Designing a minibinder against a putative URI-domain endonuclease

A phenylalanine on a helix of the target is the most distinctive residue of this site, its aromatic ring set among tyrosines, lysines and arginines. The target is a putative endonuclease containing a URI domain, from Bacteroidota, and the binder is a helical protein of 65 residues. Every structure and binding effect described here is computed rather than measured.

Target sequence: MKNLLYFTDMFNEGWHTYYVYILTNQHKTVLYTGMTNNLAKRLYQHRENIREKSKTFVARYKCSHLLYYEEFTWVQEAIAREKEIKGWVRRKKLDLIKGSNPDLKFIEKLFRYQDV

Starting binder sequence: QNILSDEQTQQIFQKLISLEENGEMKAPKKIDEEFKEKFYAAARELFDDEEKVKAAFELFLKVIQ

The predicted pose of the binder on its target:
């Protein structure tokens, strides 16, 4: 079954869906929390920033692997949730992730950018 | 020889992200003495053990390879 999220990205994602997500690097050394209205595009951007050796710490730490995401209809809920998760220690972030992804598998392949 | 705990590794990462977002620090393309001084200053706000400060920097260098 195709991931419905990438089919809606071109038309509706920016108006009605917001994502709070958690990335990690290959060896799972660090966890990065972000928010976006287009998760497929944001994951592509994170990968491109690493390839281009961007001047961000997220890129320098090579945080491009998706472990976790939550969807919101209202931007204020997503903003509040991102701030909450950013404030957590690593163990608490891992506890959240393991609730739905106990093996900490990289799941960015669920999201495609520029599907034609 | 893991001088830093996993939580302390996360702490320095989050500190660097916060400083970047505030415009107080930029991630470098090239590691030089100026960046090392800035990195050490940031790590010293988190750790009062100079061995931990040095270990945080060495781990950063290892990760970016």
């Amino acid at each position: 079954m195709k991931n419905l999220l990438y089919f809606t990205d071109m038309f509706n994602e920016g108006w009605h869906t917001y994502y709070v997500y958690i990335l990690t690097n290959q060896h799972k050394t660090v966890l990065y929390t972000g928010m976006t209205n287009n998760l497929a595009k944001r994951l592509y951007q994170h990968r491109e920033n690493i390839r281009e050796k961007s001047k961000t710490f997220v890129a320098r730490y090579k945080c491009s692997h998706l472990l976790y995401y939550e969807e919101f209809t209202w931007v204020q809920e997503a903003i509040a949730r991102e701030k909450e998760i950013k404030g957590w220690v690593r163990r608490k972030k891992l506890d959240l992730i393991k609730g739905s992804n106990p093996d900490l598998k990289f799941i960015e392949k669920l999201f495609r950018y520029q599907d034609v | 020889q893991n001088i830093l705990s996993d939580e302390q590794t996360q702490q320095i990462f989050q500190k660097l992200i916060s400083l970047e977002e505030n415009g107080e620090m930029k991630a470098p393309k090239k590691i030089d003495e100026e960046f090392k001084e800035k990195f050490y200053a940031a790590a010293r706000e988190l750790f009062d053990d100079e061995e931990k400060v040095k270990a945080a920097f060495e781990l950063f260098l290892k990760v970016i390879q």

In the starting model, that phenylalanine, target F57, is surrounded by the binder's first helix, the following loop and a phenylalanine from each of the other two helices. Each trial alters the running best, initially the starting design, and is compared with it.

Trial 1. A to Y at position 27 sharply decreases predicted affinity. Binder A27 lies in the loop, against target K55, T56 and F57, and the tyrosine variant yields no reliable bound model. A space that suits a methyl group probably cannot take an aromatic ring.

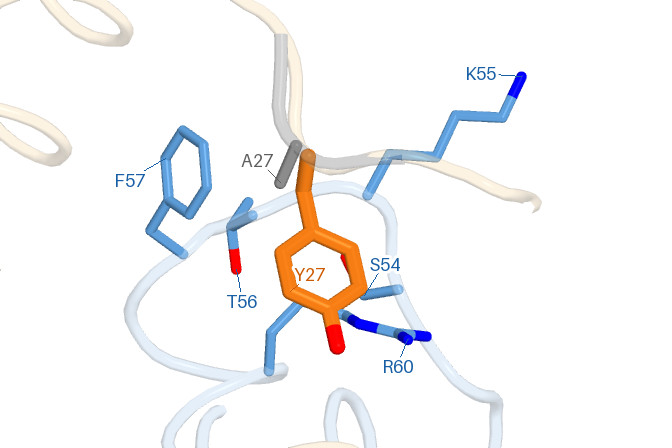
A to Y at position 27, overlaid on the earlier pose, with the old side chain gray, the new one orange and target residues, including K55, T56 and F57, blue. These views use one predicted model apiece and draw its polar contacts as dashes; only those that persist from model to model count as bonds in the text.

Trial 2. E to D at position 7, with V to L at position 63, underperforms badly in silico. Binder E7, in the first helix, hydrogen-bonds to the backbone of target R90 and R91, while binder V63, in the third, rests on target Y61. A shorter acid might lose reach and a longer hydrophobe might fit poorly, but the variant's placement is too uncertain to say.

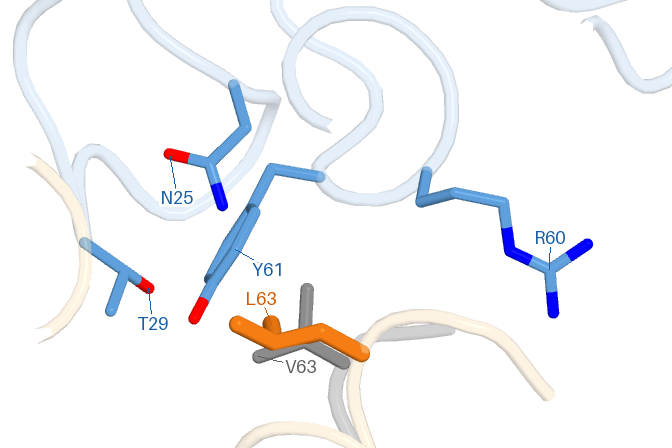
V to L at position 63, overlaid on the earlier pose near target T29, R60 and Y61.

Trial 3. Q to R at position 10, with A to Q at position 27, is predicted to be severely damaging. Binder Q10 hydrogen-bonds to the backbone of target L31 and lies against target R90, where another arginine could be repelled. Glutamine may also crowd position 27. No dependable complex emerges, and either substitution could be responsible.

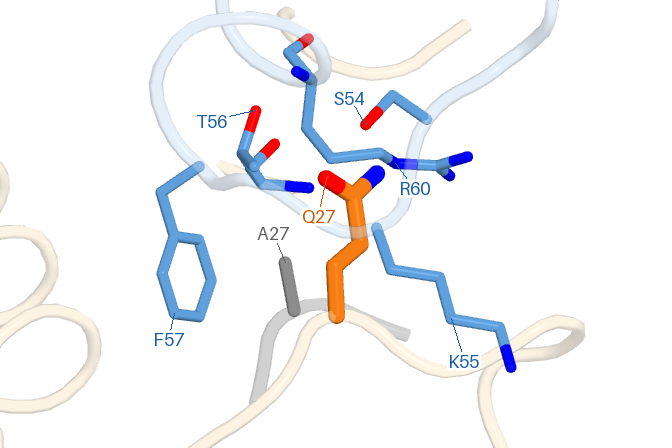
A to Q at position 27, overlaid on the earlier pose near target K55, T56 and F57.

Trial 4. S to D at position 18 greatly increases predicted affinity, and this variant becomes the running best. Neither residue at this first-helix position touches the target consistently. Elsewhere, binder Q10 gains contact with target V30 and a hydrogen bond to R90, binder F13 trades target Y32 and C63 for T29, and binder L16 leaves target Y61. These shifts do not clearly explain the gain, though added negative charge may suit so basic a site.

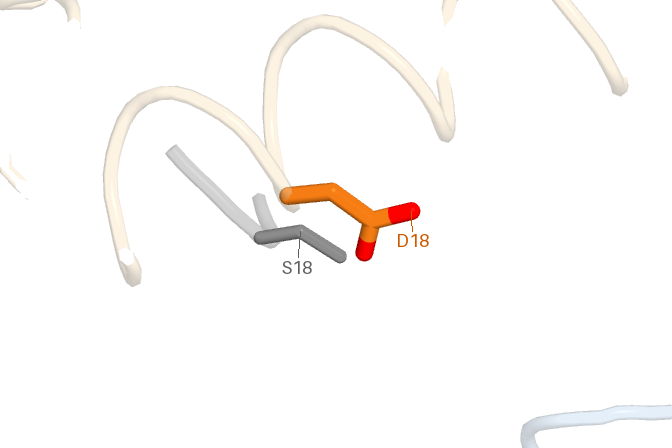
S to D at position 18, with no target residue close enough to be drawn.

Trial 5. With F to W at position 13, the design falls far behind in silico. Binder F13, in the first helix, sits against target T29, V30 and Y61, and its backbone hydrogen-bonds to Y61. Tryptophan preserves aromaticity but gives no trustworthy pose, suggesting that its double ring is too large here.

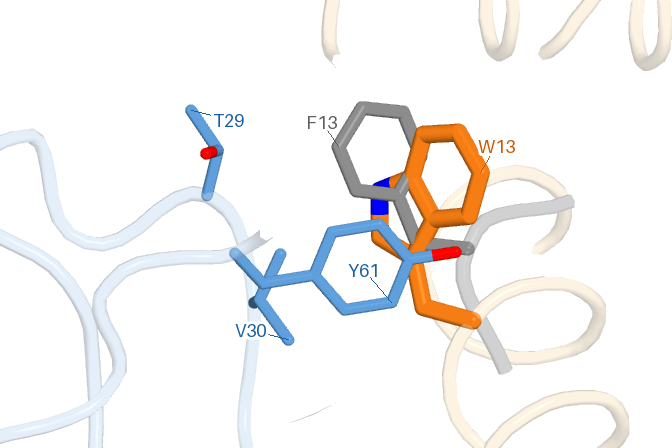
F to W at position 13, beside target T29, V30 and Y61.

Trial 6. E to D at position 7 and V to L at position 63, now on the D18 background, are again predicted to be highly damaging. Binder E7 has the same partners as before, while binder V63 now touches target T29 as well as Y61 and makes a backbone hydrogen bond to K62. The variant again cannot be placed with confidence, and the two effects remain unseparated.

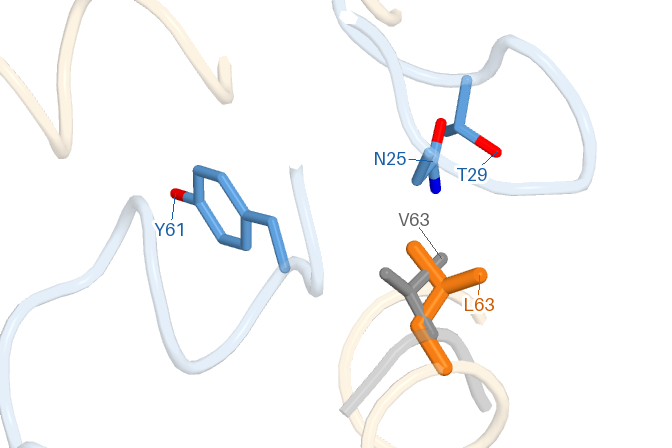
V to L at position 63, overlaid on the earlier pose near target N25, T29 and Y61.

Trial 7. F to E at position 13 causes a steep drop in predicted affinity, with no credible bound arrangement. Glutamate removes the ring that fits against target V30 and Y61 and probably puts a charge in largely nonpolar surroundings. Even on a basic target, an acid does not suit every position.

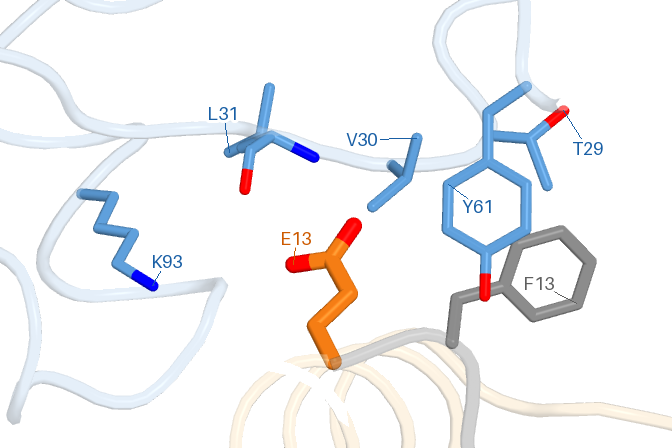
F to E at position 13, overlaid on the earlier pose near target T29, V30 and Y61.

Trial 8. T to I at position 9, with E to K at position 20, underperforms by a wide margin in silico. Binder T9 only grazes target T29, whereas binder E20 lies against target T56 and F57 and hydrogen-bonds to the F57 backbone. Lysine cannot accept such a bond, making it the likelier cause, although neither substitution is isolated and the new pose is unresolved.

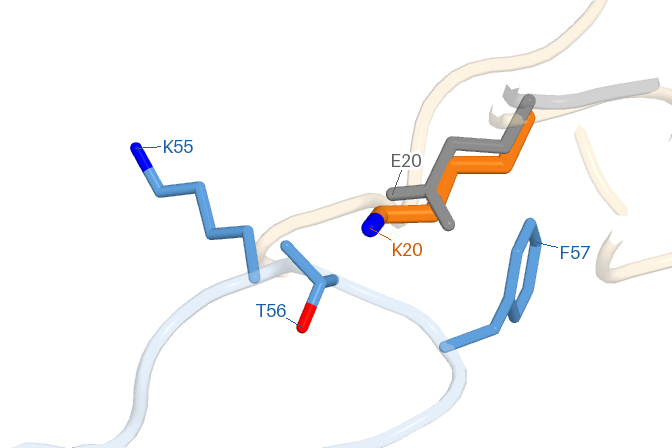
E to K at position 20, overlaid on the earlier pose near target K55, T56 and F57.

Trial 9. E to S at position 7, with I to V at position 17, markedly decreases predicted affinity. Serine may be too short to reach the backbone of target R90 and R91. Binder I17, in the first helix, nestles against target Y32, V58 and Y61, and valine would fill less of that space. Without a reliable model, both explanations remain open.

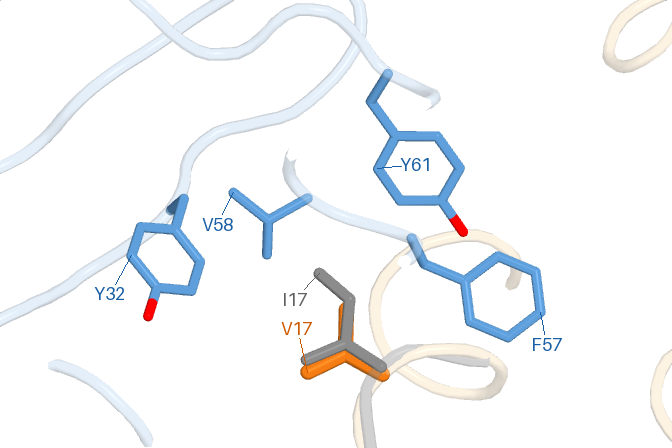
I to V at position 17, overlaid on the earlier pose near target Y32, V58 and Y61.

Trial 10. E to S at position 7, this time with L to V at position 16, is predicted to be very damaging. Binder L16 leans on target F57. Valine has less reach and is less favorable in a helix, but the shared serine could also account for both this trial and trial 9. The variant has no well-defined pose.

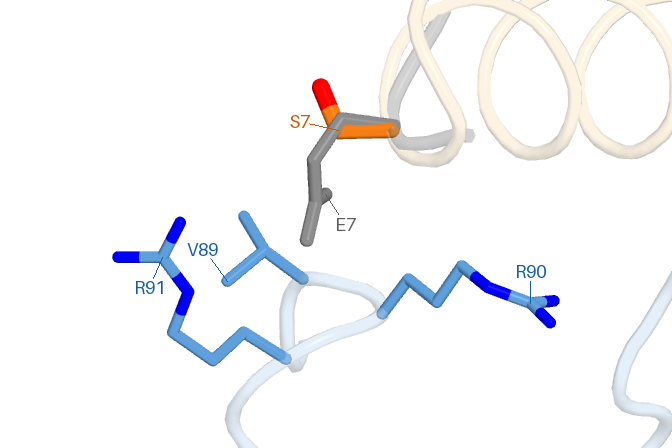
E to S at position 7, overlaid on the earlier pose near target V89, R90 and R91.

Trial 11. I to L at position 64 underperforms in silico. This third-helix residue still touches target R60 but loses its backbone hydrogen bond to target K62, and the shifts at binder Q10, F13 and L16 seen in trial 4 are reversed. Since the two side chains are isomers, branching presumably affects how the binder settles.

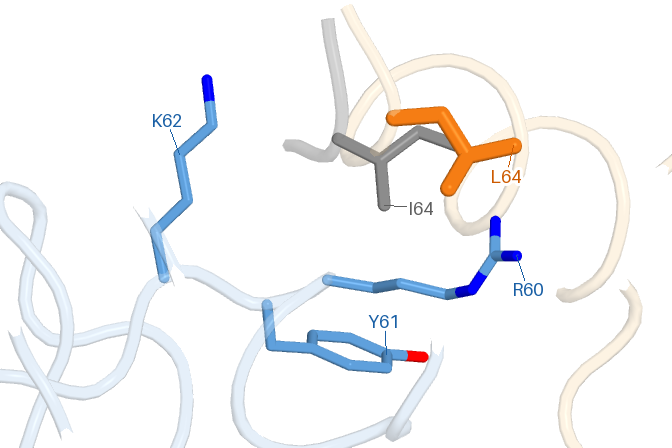
I to L at position 64, beside target R60, Y61 and K62.

Trial 12. E to D at position 7, with K to D at position 29, increases predicted affinity, and both are carried forward. In the loop, binder K29 holds a like charge close to target K55, whereas D29 forms a salt bridge with it. This plausibly outweighs losses elsewhere: binder D7 keeps only the hydrogen bond to the target R90 backbone, and binder Q10 gives up its V30 contact and R90 hydrogen bond. Neither substitution is isolated, but D7 is accommodated here, which casts suspicion on L63 in trials 2 and 6.

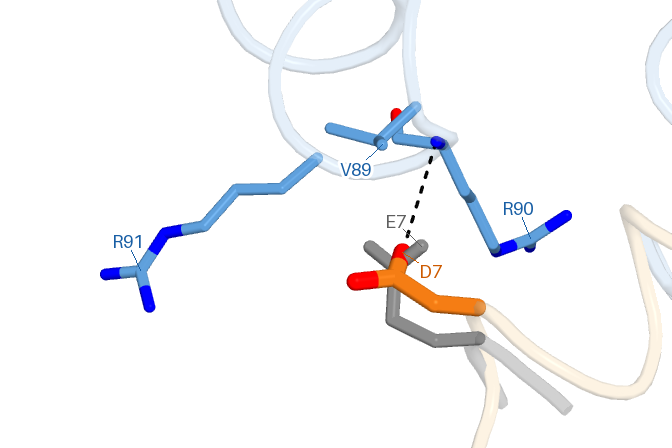
E to D at position 7, beside target V89, R90 and R91.

Trial 13. F to L at position 13 is predicted to be strongly damaging. Leucine is hydrophobic but lacks the flat face that binder F13 presents to target V30 and Y61, and no convincing complex results. Taken with the tryptophan and glutamate variants, this suggests a need for phenylalanine's particular size and shape.

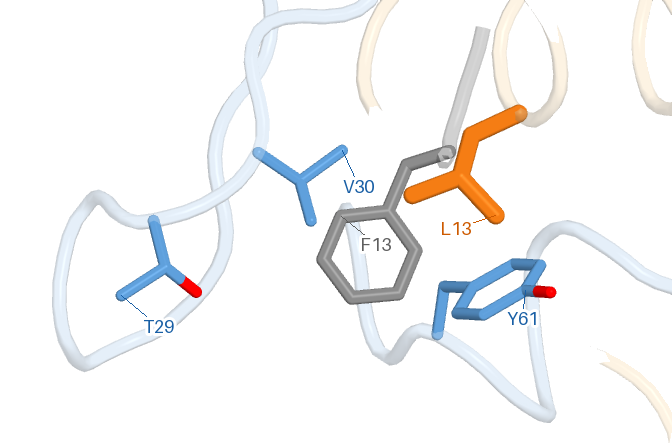
F to L at position 13, beside target T29, V30 and Y61.

Trial 14. For P to W at position 28, with Q to Y at position 65, predicted affinity falls sharply. Binder P28 touches target F57 and makes a backbone hydrogen bond to target R60, while the terminal binder Q65 makes one to target K62. Losing proline may loosen the loop, and either new ring may clash, but the uncertain pose cannot distinguish these possibilities.

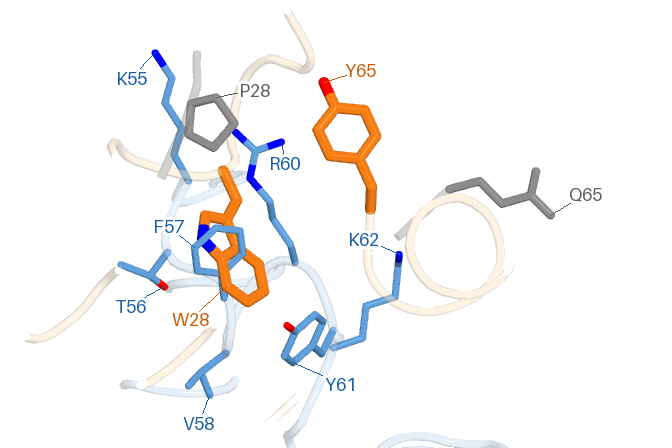
P to W at position 28 and Q to Y at position 65, overlaid on the earlier pose near target F57, R60 and K62.

Trial 15. M to Q at position 25 heavily underperforms in silico and leaves the binder without a dependable placement. Binder M25 reaches from the loop onto target F57. Glutamine is similar in length, so its polar amide is the probable mismatch with the ring.

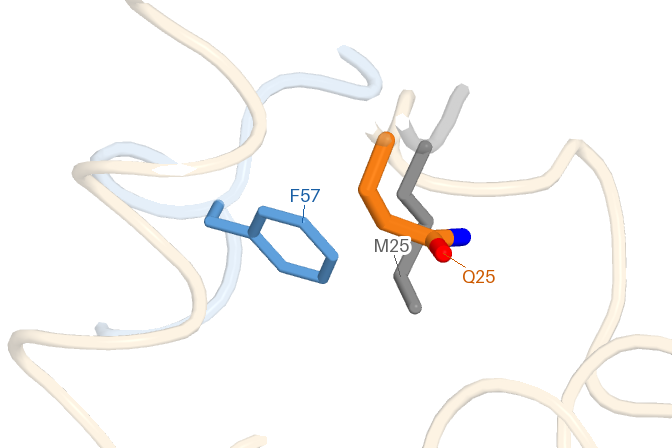
M to Q at position 25, beside target F57.

Trial 16. M to L at position 25, with V to H at position 63, is predicted to be advantageous and gives a new running best. Binder L25 maintains nonpolar contact with target F57. Binder H63 still lies against target Y61, makes a backbone hydrogen bond to K62 and now hydrogen-bonds to T29, a possible source of the gain, though the credit cannot be divided. Binder F13 regains target Y32 and C63, and binder L16 regains Y61. Meanwhile, binder D7 and F13 lose their hydrogen bonds, and binder I17 leaves target Y61.

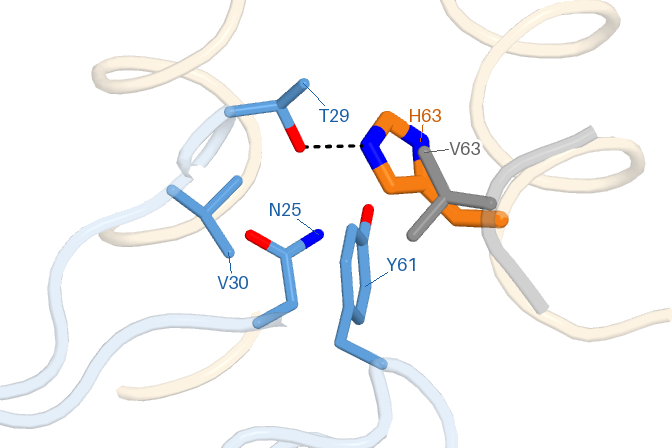
V to H at position 63, beside target T29, V30 and Y61.

Trial 17. E to V at position 20, with F to D at position 60, greatly decreases predicted affinity. Valine cannot reproduce the hydrogen bond from binder E20 to the target F57 backbone. Aspartate puts a charge where binder F60, in the third helix, meets target F57 and Y61. Either could explain the absence of a reliable complex.

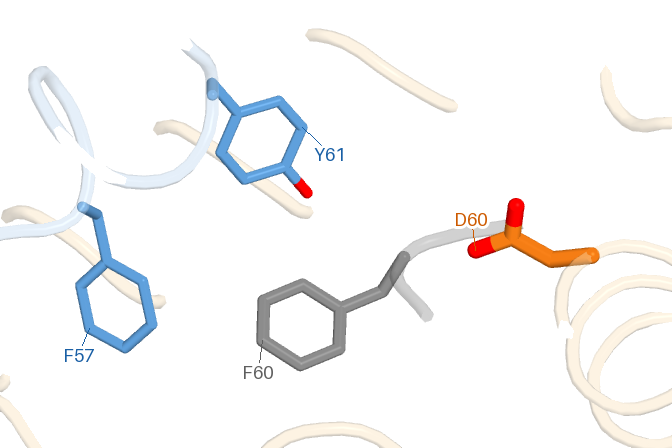
F to D at position 60, overlaid on the earlier pose near target F57 and Y61.

The best design overall is that of trial 16, which carries D7, D18, L25, D29 and H63. It far outperforms the starting design in silico, and its interface is modelled with confidence.

Final binder sequence: QNILSDDQTQQIFQKLIDLEENGELKAPDKIDEEFKEKFYAAARELFDDEEKVKAAFELFLKHIQ

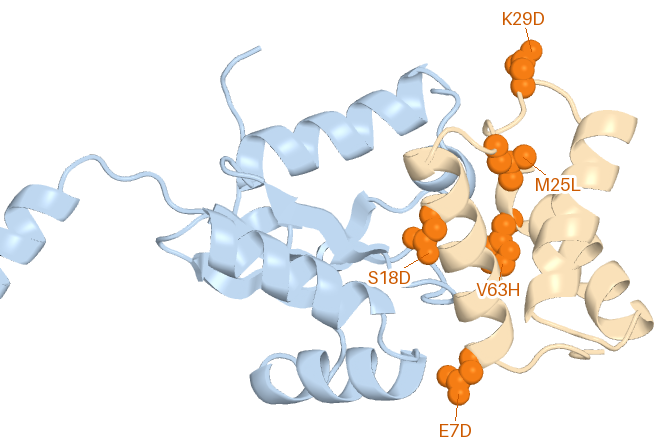
The final complex, with the target pale blue, the binder pale orange and side chains that differ from the start as orange spheres.

The predictions favor a binder that encloses target F57 and Y61 in closely fitting nonpolar side chains. On the binder, the clearest preferences are phenylalanine at 13, a small residue at 27, a hydrophobe at 25 and isoleucine over leucine at 64. Binder L16, I17, P28 and F60 also line this patch, though they are tested only in pairs, and binder F35 adds an untested contact.

Around that core, the models favor polar residues matched to the target: binder Q10 and E20 for the backbone of target L31 and F57, binder H63 for target T29, and the unaltered binder E21 for target K86. Aspartate is favored at binder position 18, apparently indirectly, and perhaps at 29, although its salt bridge is absent from the final model. The predictions argue against bulk at 27, against larger, smaller or charged replacements at 13, against polar groups in the aromatic patch and, more tentatively, against positive charge facing the target's lysines and arginines.